Mutating a nanobody against a putative M15 peptidase

An arginine, long and positively charged, sits on a short helix of the target, a putative peptidase M15, near a proline and an isoleucine. The binder is a nanobody with loops CDR1, CDR2 and CDR3. All structures and outcomes here come from computation, not from an assay.

Target: MTYFSDDELRCQCGCGELKFDDGVRAKLDELREQMGKPLPVTSGYRCPDHPIESRKESGPGAHSTGLAVDIGVQGKDAHRLVALAILSDCPRIGINQKGGARFIHLDWDYTRPGPTIWSY

Starting nanobody: DVQLVESGGGLVQAGGSLGLSCAASGTLKDDSDMGWYRQAPGKQREMVATSDSKGTPIYADSAKGRFTISRDNAKNTVYLQMNSLKPEDTAVYYCNYWYLTEDDHPIQYWGQGTQVTVSS

In silico complex, binder last:
């Protein structure tokens, strides 16, 4: 079953592009199934011209490869999502669980250092 | 943590003008970006304009020539002057504040939004 719409994964800069990896989408669908509840996407694909990506000195990041997603969860849901991501061999996990802008970053970009967990 | 307060929205006739402002407070970074996104009913949230800490703007194509973003760093406030408004500019306008961590990971904050309605 597909749980994540094209619209919520599409780049938000106005370009209309959606170069999100089909394999990663399938992995997200499995994580969603295991969670048993909605996973709010706060950011999916970001094109290289997206203001965030164009500002990066190291060049566009994992969101520009279509291999990354930010999920707006906190507390016990964040704890559970991280556990499920690790068990499914997600190689890269970013944790932002302080303040009001909480999310979990997941990416399957094997060209970057991993497996790893970092905090923001 | 960062808090954002938008103001300036409202109802305006086509061809009219509105100015939006957004004040940031809390634990702010010197090298941050501020901008405006909008979301019309049934549509994806999209960028309108952004400004880096030096005041360098990026505009969506739909905004070029009609909208002007400006920033007052002393007040931690970003402004959007919208001229020649059209009914298709009707949306909730969201203030966006973000910065990159030392590892080029974005941290984003969003305002609650202000409604702009352009009548024909």
């Amino acid at each position: 079953m597909t749980y994540f719409s094209d619209d919520e994964l599409r780049c938000q800069c106005g370009c209309g592009e959606l170069k999100f990896d089909d394999g990663v989408r399938a992995k997200l669908d499995e994580l969603r199934e295991q969670m048993g509840k909605p996973l709010p996407v706060t950011s999916g694909y970001r094109c290289p011209d997206h203001p965030i990506e164009s500002r990066k000195e190291s060049g566009p990041g994992a969101h520009s490869t279509g291999l990354a997603v930010d999920i707006g969860v906190q507390g016990k849901d964040a704890h559970r999502l991280v556990a499920l991501a690790i068990l499914s061999d997600c190689p890269r996990i970013g944790i932002n669980q302080k303040g009001g802008a909480r999310f979990i970053h997941l990416d399957w970009d094997y060209t970057r250092p991993g497996p790893t967990i970092w905090s923001y | 943590d960062v808090q954002l307060v938008e103001s300036g929205g409202g109802l305006v006739q086509a061809g009219g003008s509105l100015g939006l402002s957004c004040a940031a407070s809390g634990t702010l970074k010197d090298d941050s970006d501020m901008g405006w996104y909008r979301q019309a009913p049934g549509k994806q949230r999209e960028m309108v304009a952004t400004s880096d800490s030096k005041g360098t703007p990026i505009y969506a194509d739909s905004a070029k020539g009609r909208f002007t973003i400006s920033r007052d760093n002393a007040k931690n406030t970003v402004y959007l002057q919208m001229n020649s408004l059209k009914p298709e500019d009707t949306a909730v306008y969201y203030c966006n504040y973000w910065y990159l961590t030392e590892d080029d990971h974005p941290i984003q904050y969003w305002g609650q939004g202000t409604q702009v309605t352009v009548s024909s």

Numbering runs sequentially along each chain, not by an antibody scheme. Mutated residues always belong to the nanobody. Each design is made from and compared with the running best, initially the starting nanobody.

Design 1 changes CDR3, with phenylalanine in place of Leu100, which lies against target Arg55 and Lys56, and proline in place of Ile107, which meets target Tyr120. Does it gain or lose affinity?

Prediction: It loses much affinity, and no reliable pose emerges. A bulkier ring or a constrained backbone could be responsible.

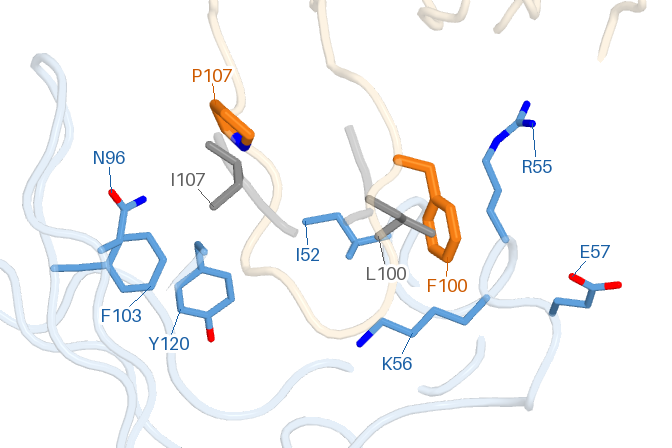
Phe100 and Pro107 near target Arg55, Lys56 and Tyr120, with old side chains gray, new ones orange and target residues blue. The close-ups each come from a single predicted structure, whose polar contacts are dashed; the text follows the consensus of the predictions, so the two can differ.

Design 2 has leucine in place of Pro106, a CDR3 residue resting on target Ile52. Is it worth keeping?

Prediction: No, binding declines sharply. The placement is uncertain, but leucine may be too large for this spot.

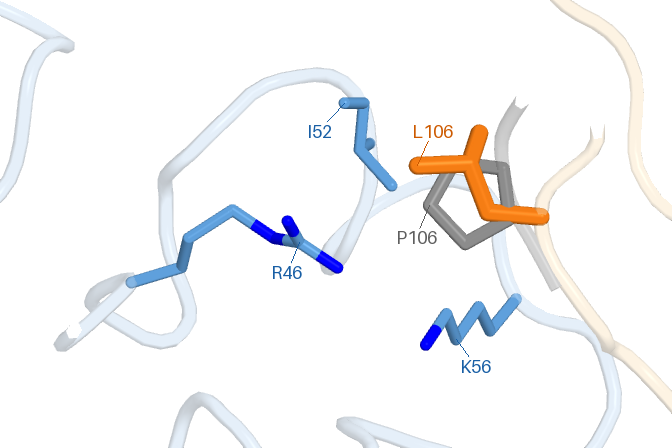
Leucine at 106, with target Arg46, Ile52 and Lys56.

Design 3 has glutamate in place of CDR1's Asp31, which forms a salt bridge with target Arg55, and histidine in place of CDR3's Asp104, which touches target Lys56 and hydrogen-bonds to target Ser58. Would I regret ordering it?

Prediction: Probably; binding gets far worse, with no dependable pose. Either mutation could upset polar contacts suited to a short acidic side chain.

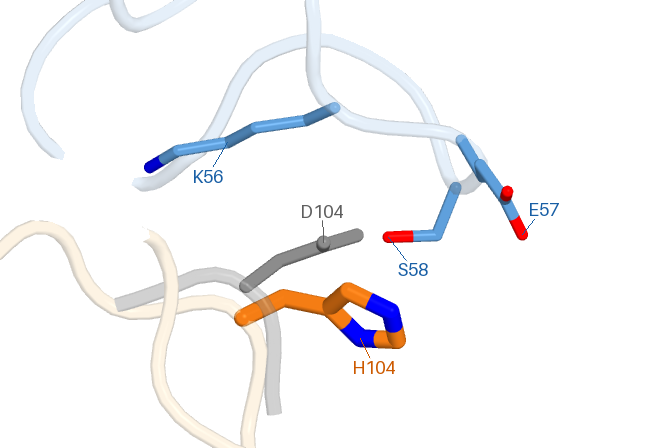
Histidine at 104, with target Lys56, Glu57 and Ser58.

Design 4 has only tyrosine in place of Asp104, the partner of target Lys56 and Ser58. Should it keep, gain or lose binding?

Prediction: It is likely to lose a great deal. The pose is unresolved, but a large neutral ring is presumably a poor substitute for a compact carboxylate beside lysine and serine.

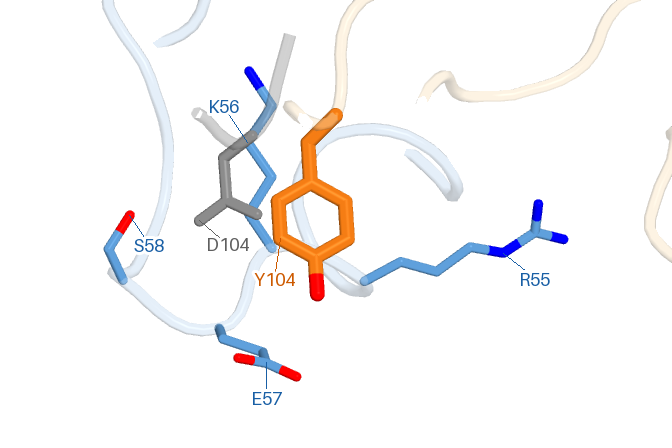
Tyrosine at 104, with target Lys56, Glu57 and Ser58.

Design 5 puts tyrosine in place of both Trp98 and Gln108 in CDR3. Each touches target Ile52, and Trp98 also covers target Pro51 and Arg55. Does it bind more tightly than the running best?

Prediction: No, binding is weaker. Without a trustworthy pose, neither tyrosine can be singled out.

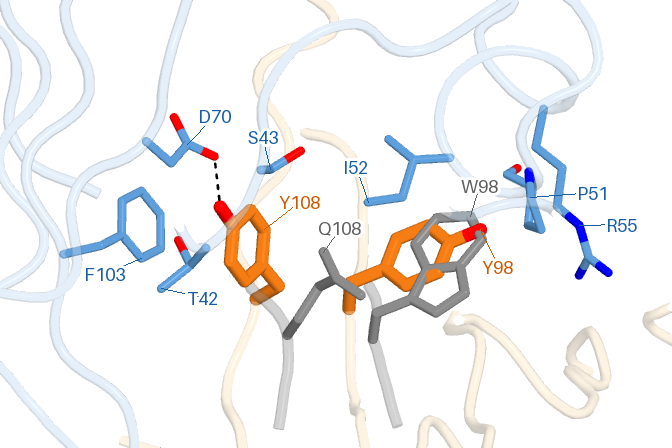
Tyrosines at 98 and 108, with target Pro51, Ile52 and Arg55.

Design 6 has glutamine in place of Ile107, the CDR3 contact with target Tyr120. Does affinity rise or fall?

Prediction: It falls steeply. No firm pose is found, though a polar amide plausibly suits this aromatic surface less than a hydrocarbon does.

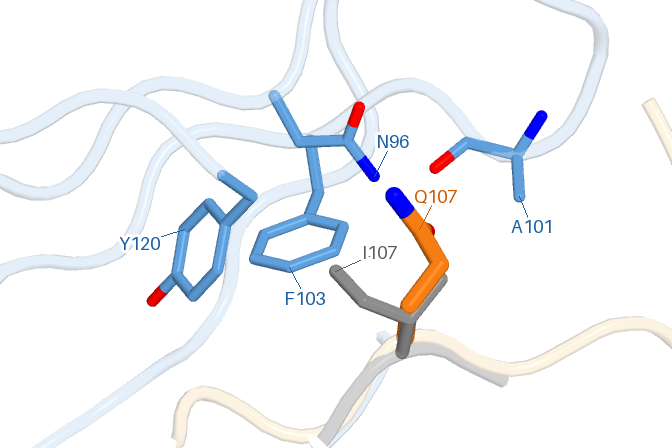
Glutamine at 107, laid onto the earlier pose, with target Phe103 and Tyr120.

Design 7 has lysine in place of CDR2's Thr50, which touches target Pro51, and phenylalanine in place of CDR3's Tyr109, which touches target Ala101. Is the pair worth adopting?

Prediction: No, binding declines greatly, and the pose is in doubt. Lysine may bring positive charge too near target Arg55, although the lost tyrosine hydroxyl could also matter.

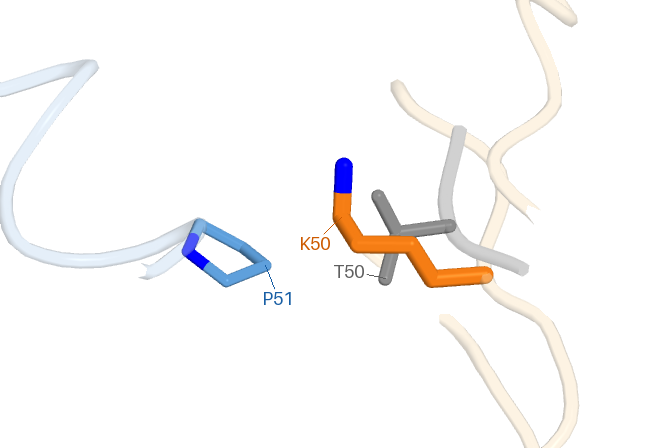
Lysine at 50, with target Pro51.

Design 8 has glycine in place of CDR1's Ser32, which grazes target Arg55, and histidine in place of Tyr109, beside target Ala101. Would ordering it be a mistake?

Prediction: Probably; binding gets worse. No reliable pose shows whether a looser loop or a smaller ring is to blame.

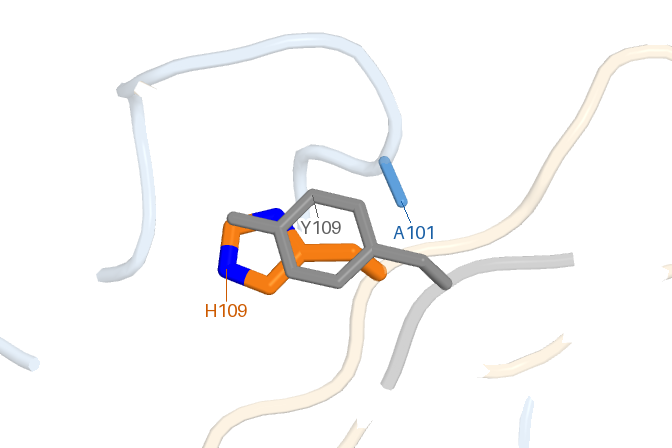
Histidine at 109, with target Ala101.

Design 9 has asparagine in place of Asp31 and arginine in place of Asp33, CDR1 residues that each form a salt bridge with target Arg55. Is binding kept, gained or lost?

Prediction: Much is likely lost. The pose is uncertain, but removing both acids while setting arginine against arginine suggests repulsion.

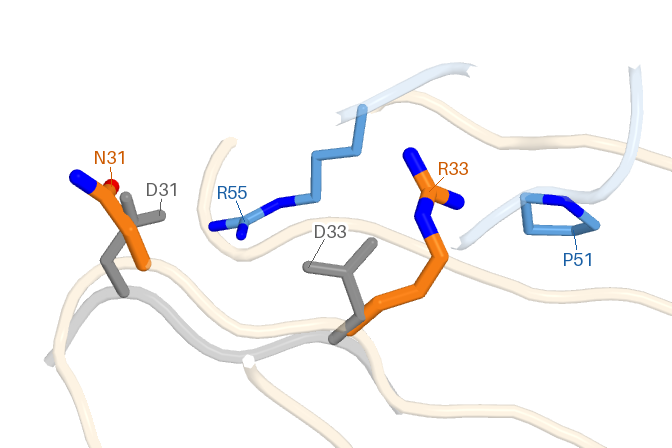
Asn31 and Arg33, laid onto the earlier pose, with target Pro51 and Arg55.

Design 10 has asparagine in place of Asp33, the salt-bridge partner of target Arg55, and alanine in place of Pro106, against target Ile52. Does it bind more tightly?

Prediction: Yes, and it becomes the running best. Asn33 hydrogen-bonds to target Arg55, and Ala106 still meets target Ile52. The nanobody's Ile58 and Thr56 backbone now reach the arginine, while its Asp31 salt bridge and Leu100 contact there disappear. Those salt bridges seem dispensable, but neither mutation can take sole credit.

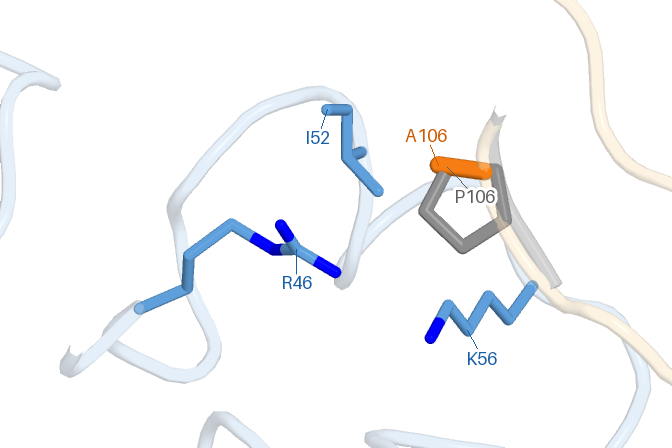
Alanine at 106, with target Arg46, Ile52 and Lys56.

Design 11 has threonine in place of CDR2's Ser51, which only brushes target Arg55. Does it gain or lose affinity?

Prediction: Neither; affinity is about the same, and the running best stands. Threonine stays equally peripheral, probably leaving its extra methyl little to do, though nanobody Leu100 regains contact with the arginine.

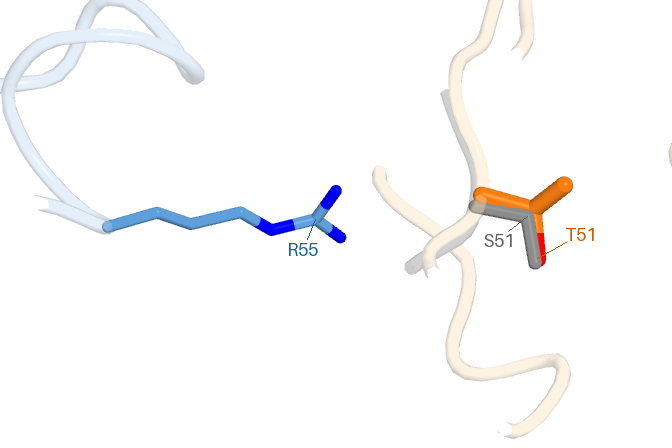
Threonine at 51, with target Arg55.

Design 12 has methionine in place of Thr50, which lies against target Pro51. Is it worth keeping?

Prediction: Not especially; binding barely changes, so it is set aside. Methionine only skims target Pro51 and Arg55, and nanobody Thr56 and Ile58 lose their contacts with the arginine. The position apparently tolerates a longer, uncharged side chain.

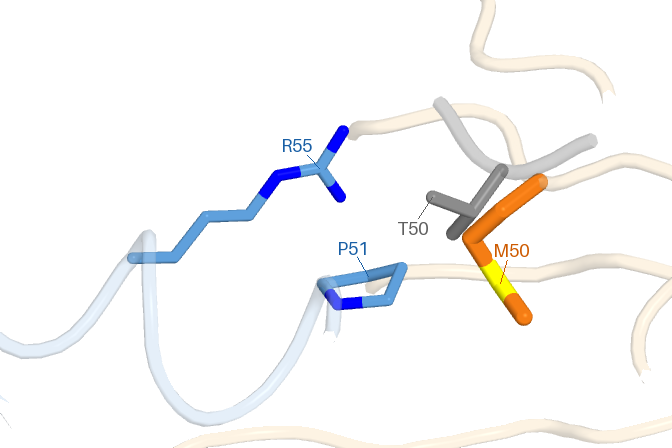
Methionine at 50, with target Pro51 and Arg55.

Design 13 has threonine in place of Asn33 and alanine in place of CDR2's Thr56. Both hydrogen-bond to target Arg55, Thr56 through its backbone. Would I regret ordering it?

Prediction: Probably; binding gets worse. Both new residues hardly reach the arginine, and nanobody Ile58 loses it too. Since design 12 shed the Thr56 bond at little cost, Asn33 may be the greater loss.

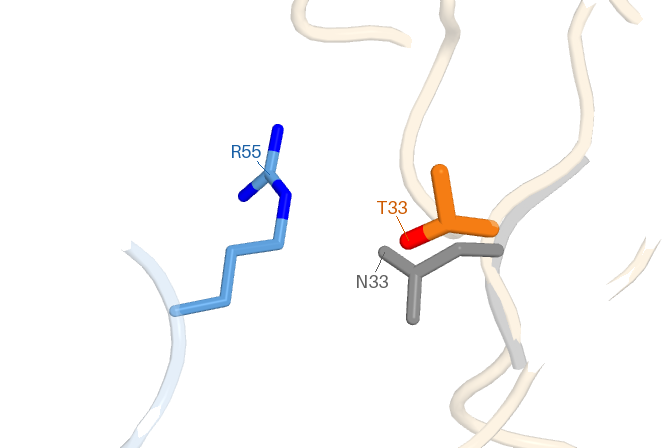
Threonine at 33, with target Arg55.

Design 14 has asparagine in place of Thr56, whose backbone bonds to target Arg55, and leucine in place of Ile107, now against target Phe103 and Tyr120. Should it keep, gain or lose binding?

Prediction: It is likely to gain, and becomes the running best. Leu107 keeps both aromatic contacts and adds target Asn96, while Asn56 only grazes the arginine. Nanobody Gln44 gains contact with target Asp7 and Leu100 with target Arg55, but nanobody His105 loses a hydrogen bond to target Trp118. Leucine's branching may fit better, though the mutations are not separated.

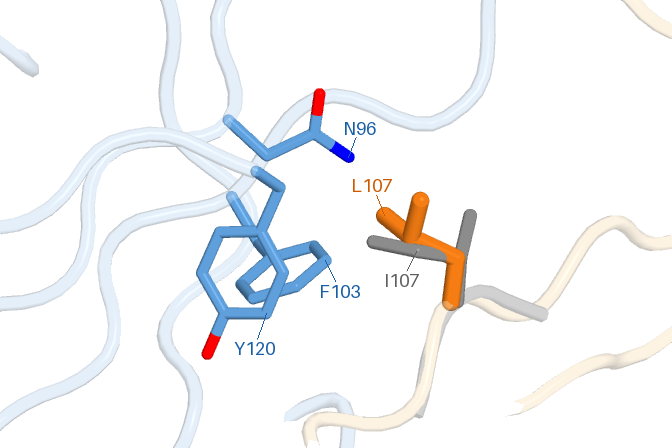
Leucine at 107, with target Asn96, Phe103 and Tyr120.

Design 15 has asparagine in place of Trp98, which covers target Pro51, Ile52 and Arg55, and tryptophan in place of CDR3's His105, which lies against target Trp118 and Tyr120. Does it bind more tightly?

Prediction: No, binding is far weaker. Trp105 keeps the same partners, but Asn98 retains only target Ile52. Nanobody Asn33 and Leu100 give up contacts with target Arg55 as nanobody Thr50 and Asp52 gain them. Uncovering a hydrophobic patch is a plausible cause, though the larger ring at 105 may contribute.

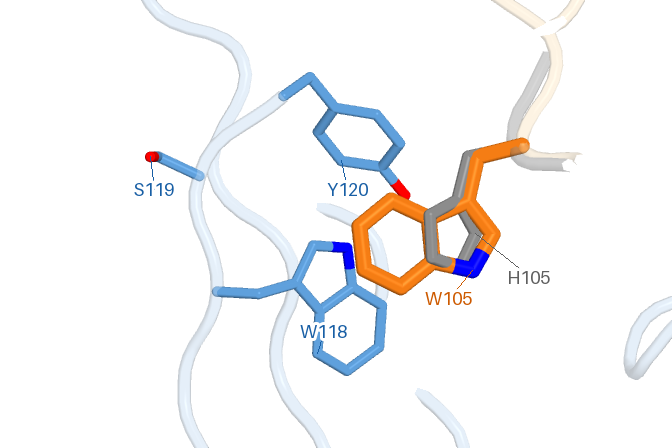
Tryptophan at 105, with target Trp118 and Tyr120.

Design 16 has glutamine in place of Asn33, which hydrogen-bonds to target Arg55. Does affinity rise or fall?

Prediction: It falls sharply. Glutamine keeps the hydrogen bond and also lies against the arginine, so the contacts do not explain the loss. Its extra length may be hard to accommodate.

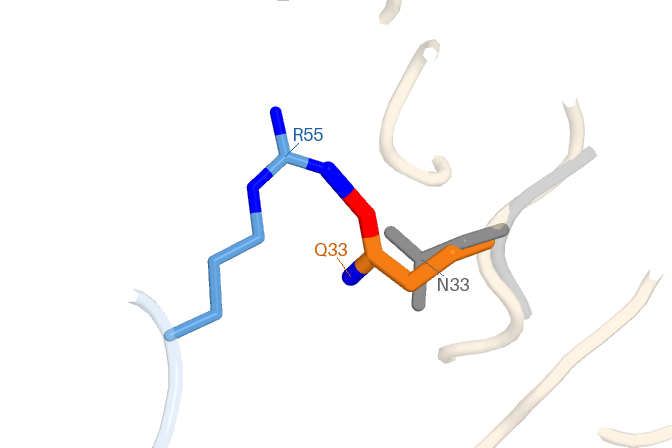
Glutamine at 33, with target Arg55.

Design 17 has phenylalanine in place of Trp98, over target Pro51, Ile52 and Arg55. Is it worth adopting?

Prediction: Yes, binding improves, and it becomes the running best. Phe98 still covers target Pro51 and Ile52 but leaves target Arg55, which gains a hydrogen bond from nanobody Thr50. A smaller, wholly nonpolar ring may cover the patch while giving the arginine room, a combination that tyrosine and asparagine lack.

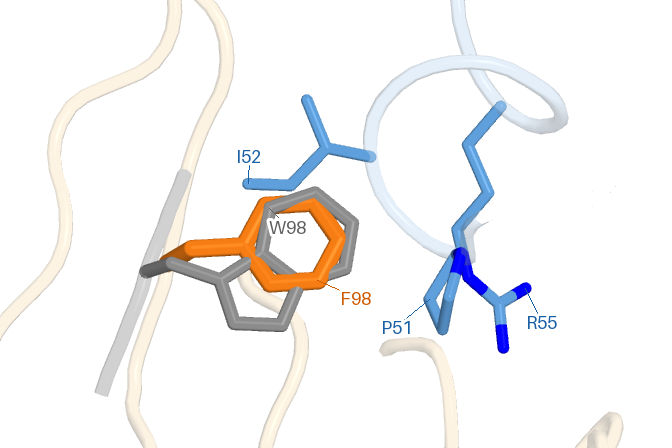
Phenylalanine at 98, with target Pro51, Ile52 and Arg55.

Design 17 is the overall best, carrying Asn33, Asn56, Phe98, Ala106 and Leu107. It is predicted to bind far better than the starting nanobody, with a confidently modelled interface.

Final nanobody: DVQLVESGGGLVQAGGSLGLSCAASGTLKDDSNMGWYRQAPGKQREMVATSDSKGNPIYADSAKGRFTISRDNAKNTVYLQMNSLKPEDTAVYYCNYFYLTEDDHALQYWGQGTQVTVSS

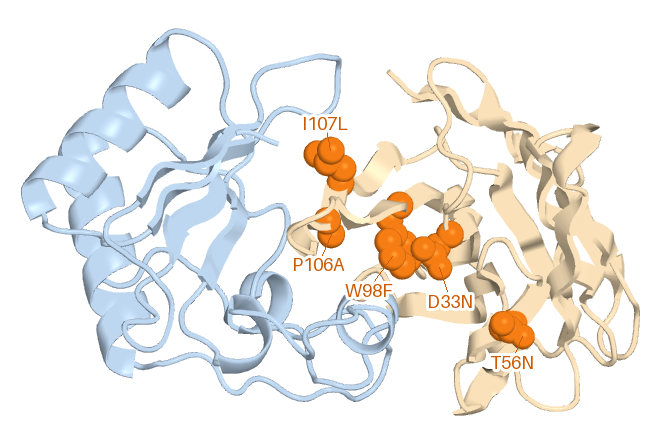
The final complex, with the target pale blue, the nanobody pale orange and the changed side chains as orange spheres.

The predictions favor surrounding target Arg55 with compact polar partners: the nanobody's Asn33, Thr50, Asp52 with its salt bridge, and the Asn56 backbone. Target Pro51 and Ile52 suit a nonpolar ring at nanobody position 98 and a small residue at 106. Target Phe103 and Tyr120 suit an aliphatic side chain at 107, leucine in the best design, and target Lys56 and Ser58 suit aspartate at 104. The framework's Asp1, Gln44 and Met47 also make modelled contacts, but no design tests them.

The predictions argue against glutamine at 33 or 107, leucine at 106 and tyrosine at 104. Less certainly, since these come only in pairs, they disfavor positive charge near target Arg55 and polar replacements at 98.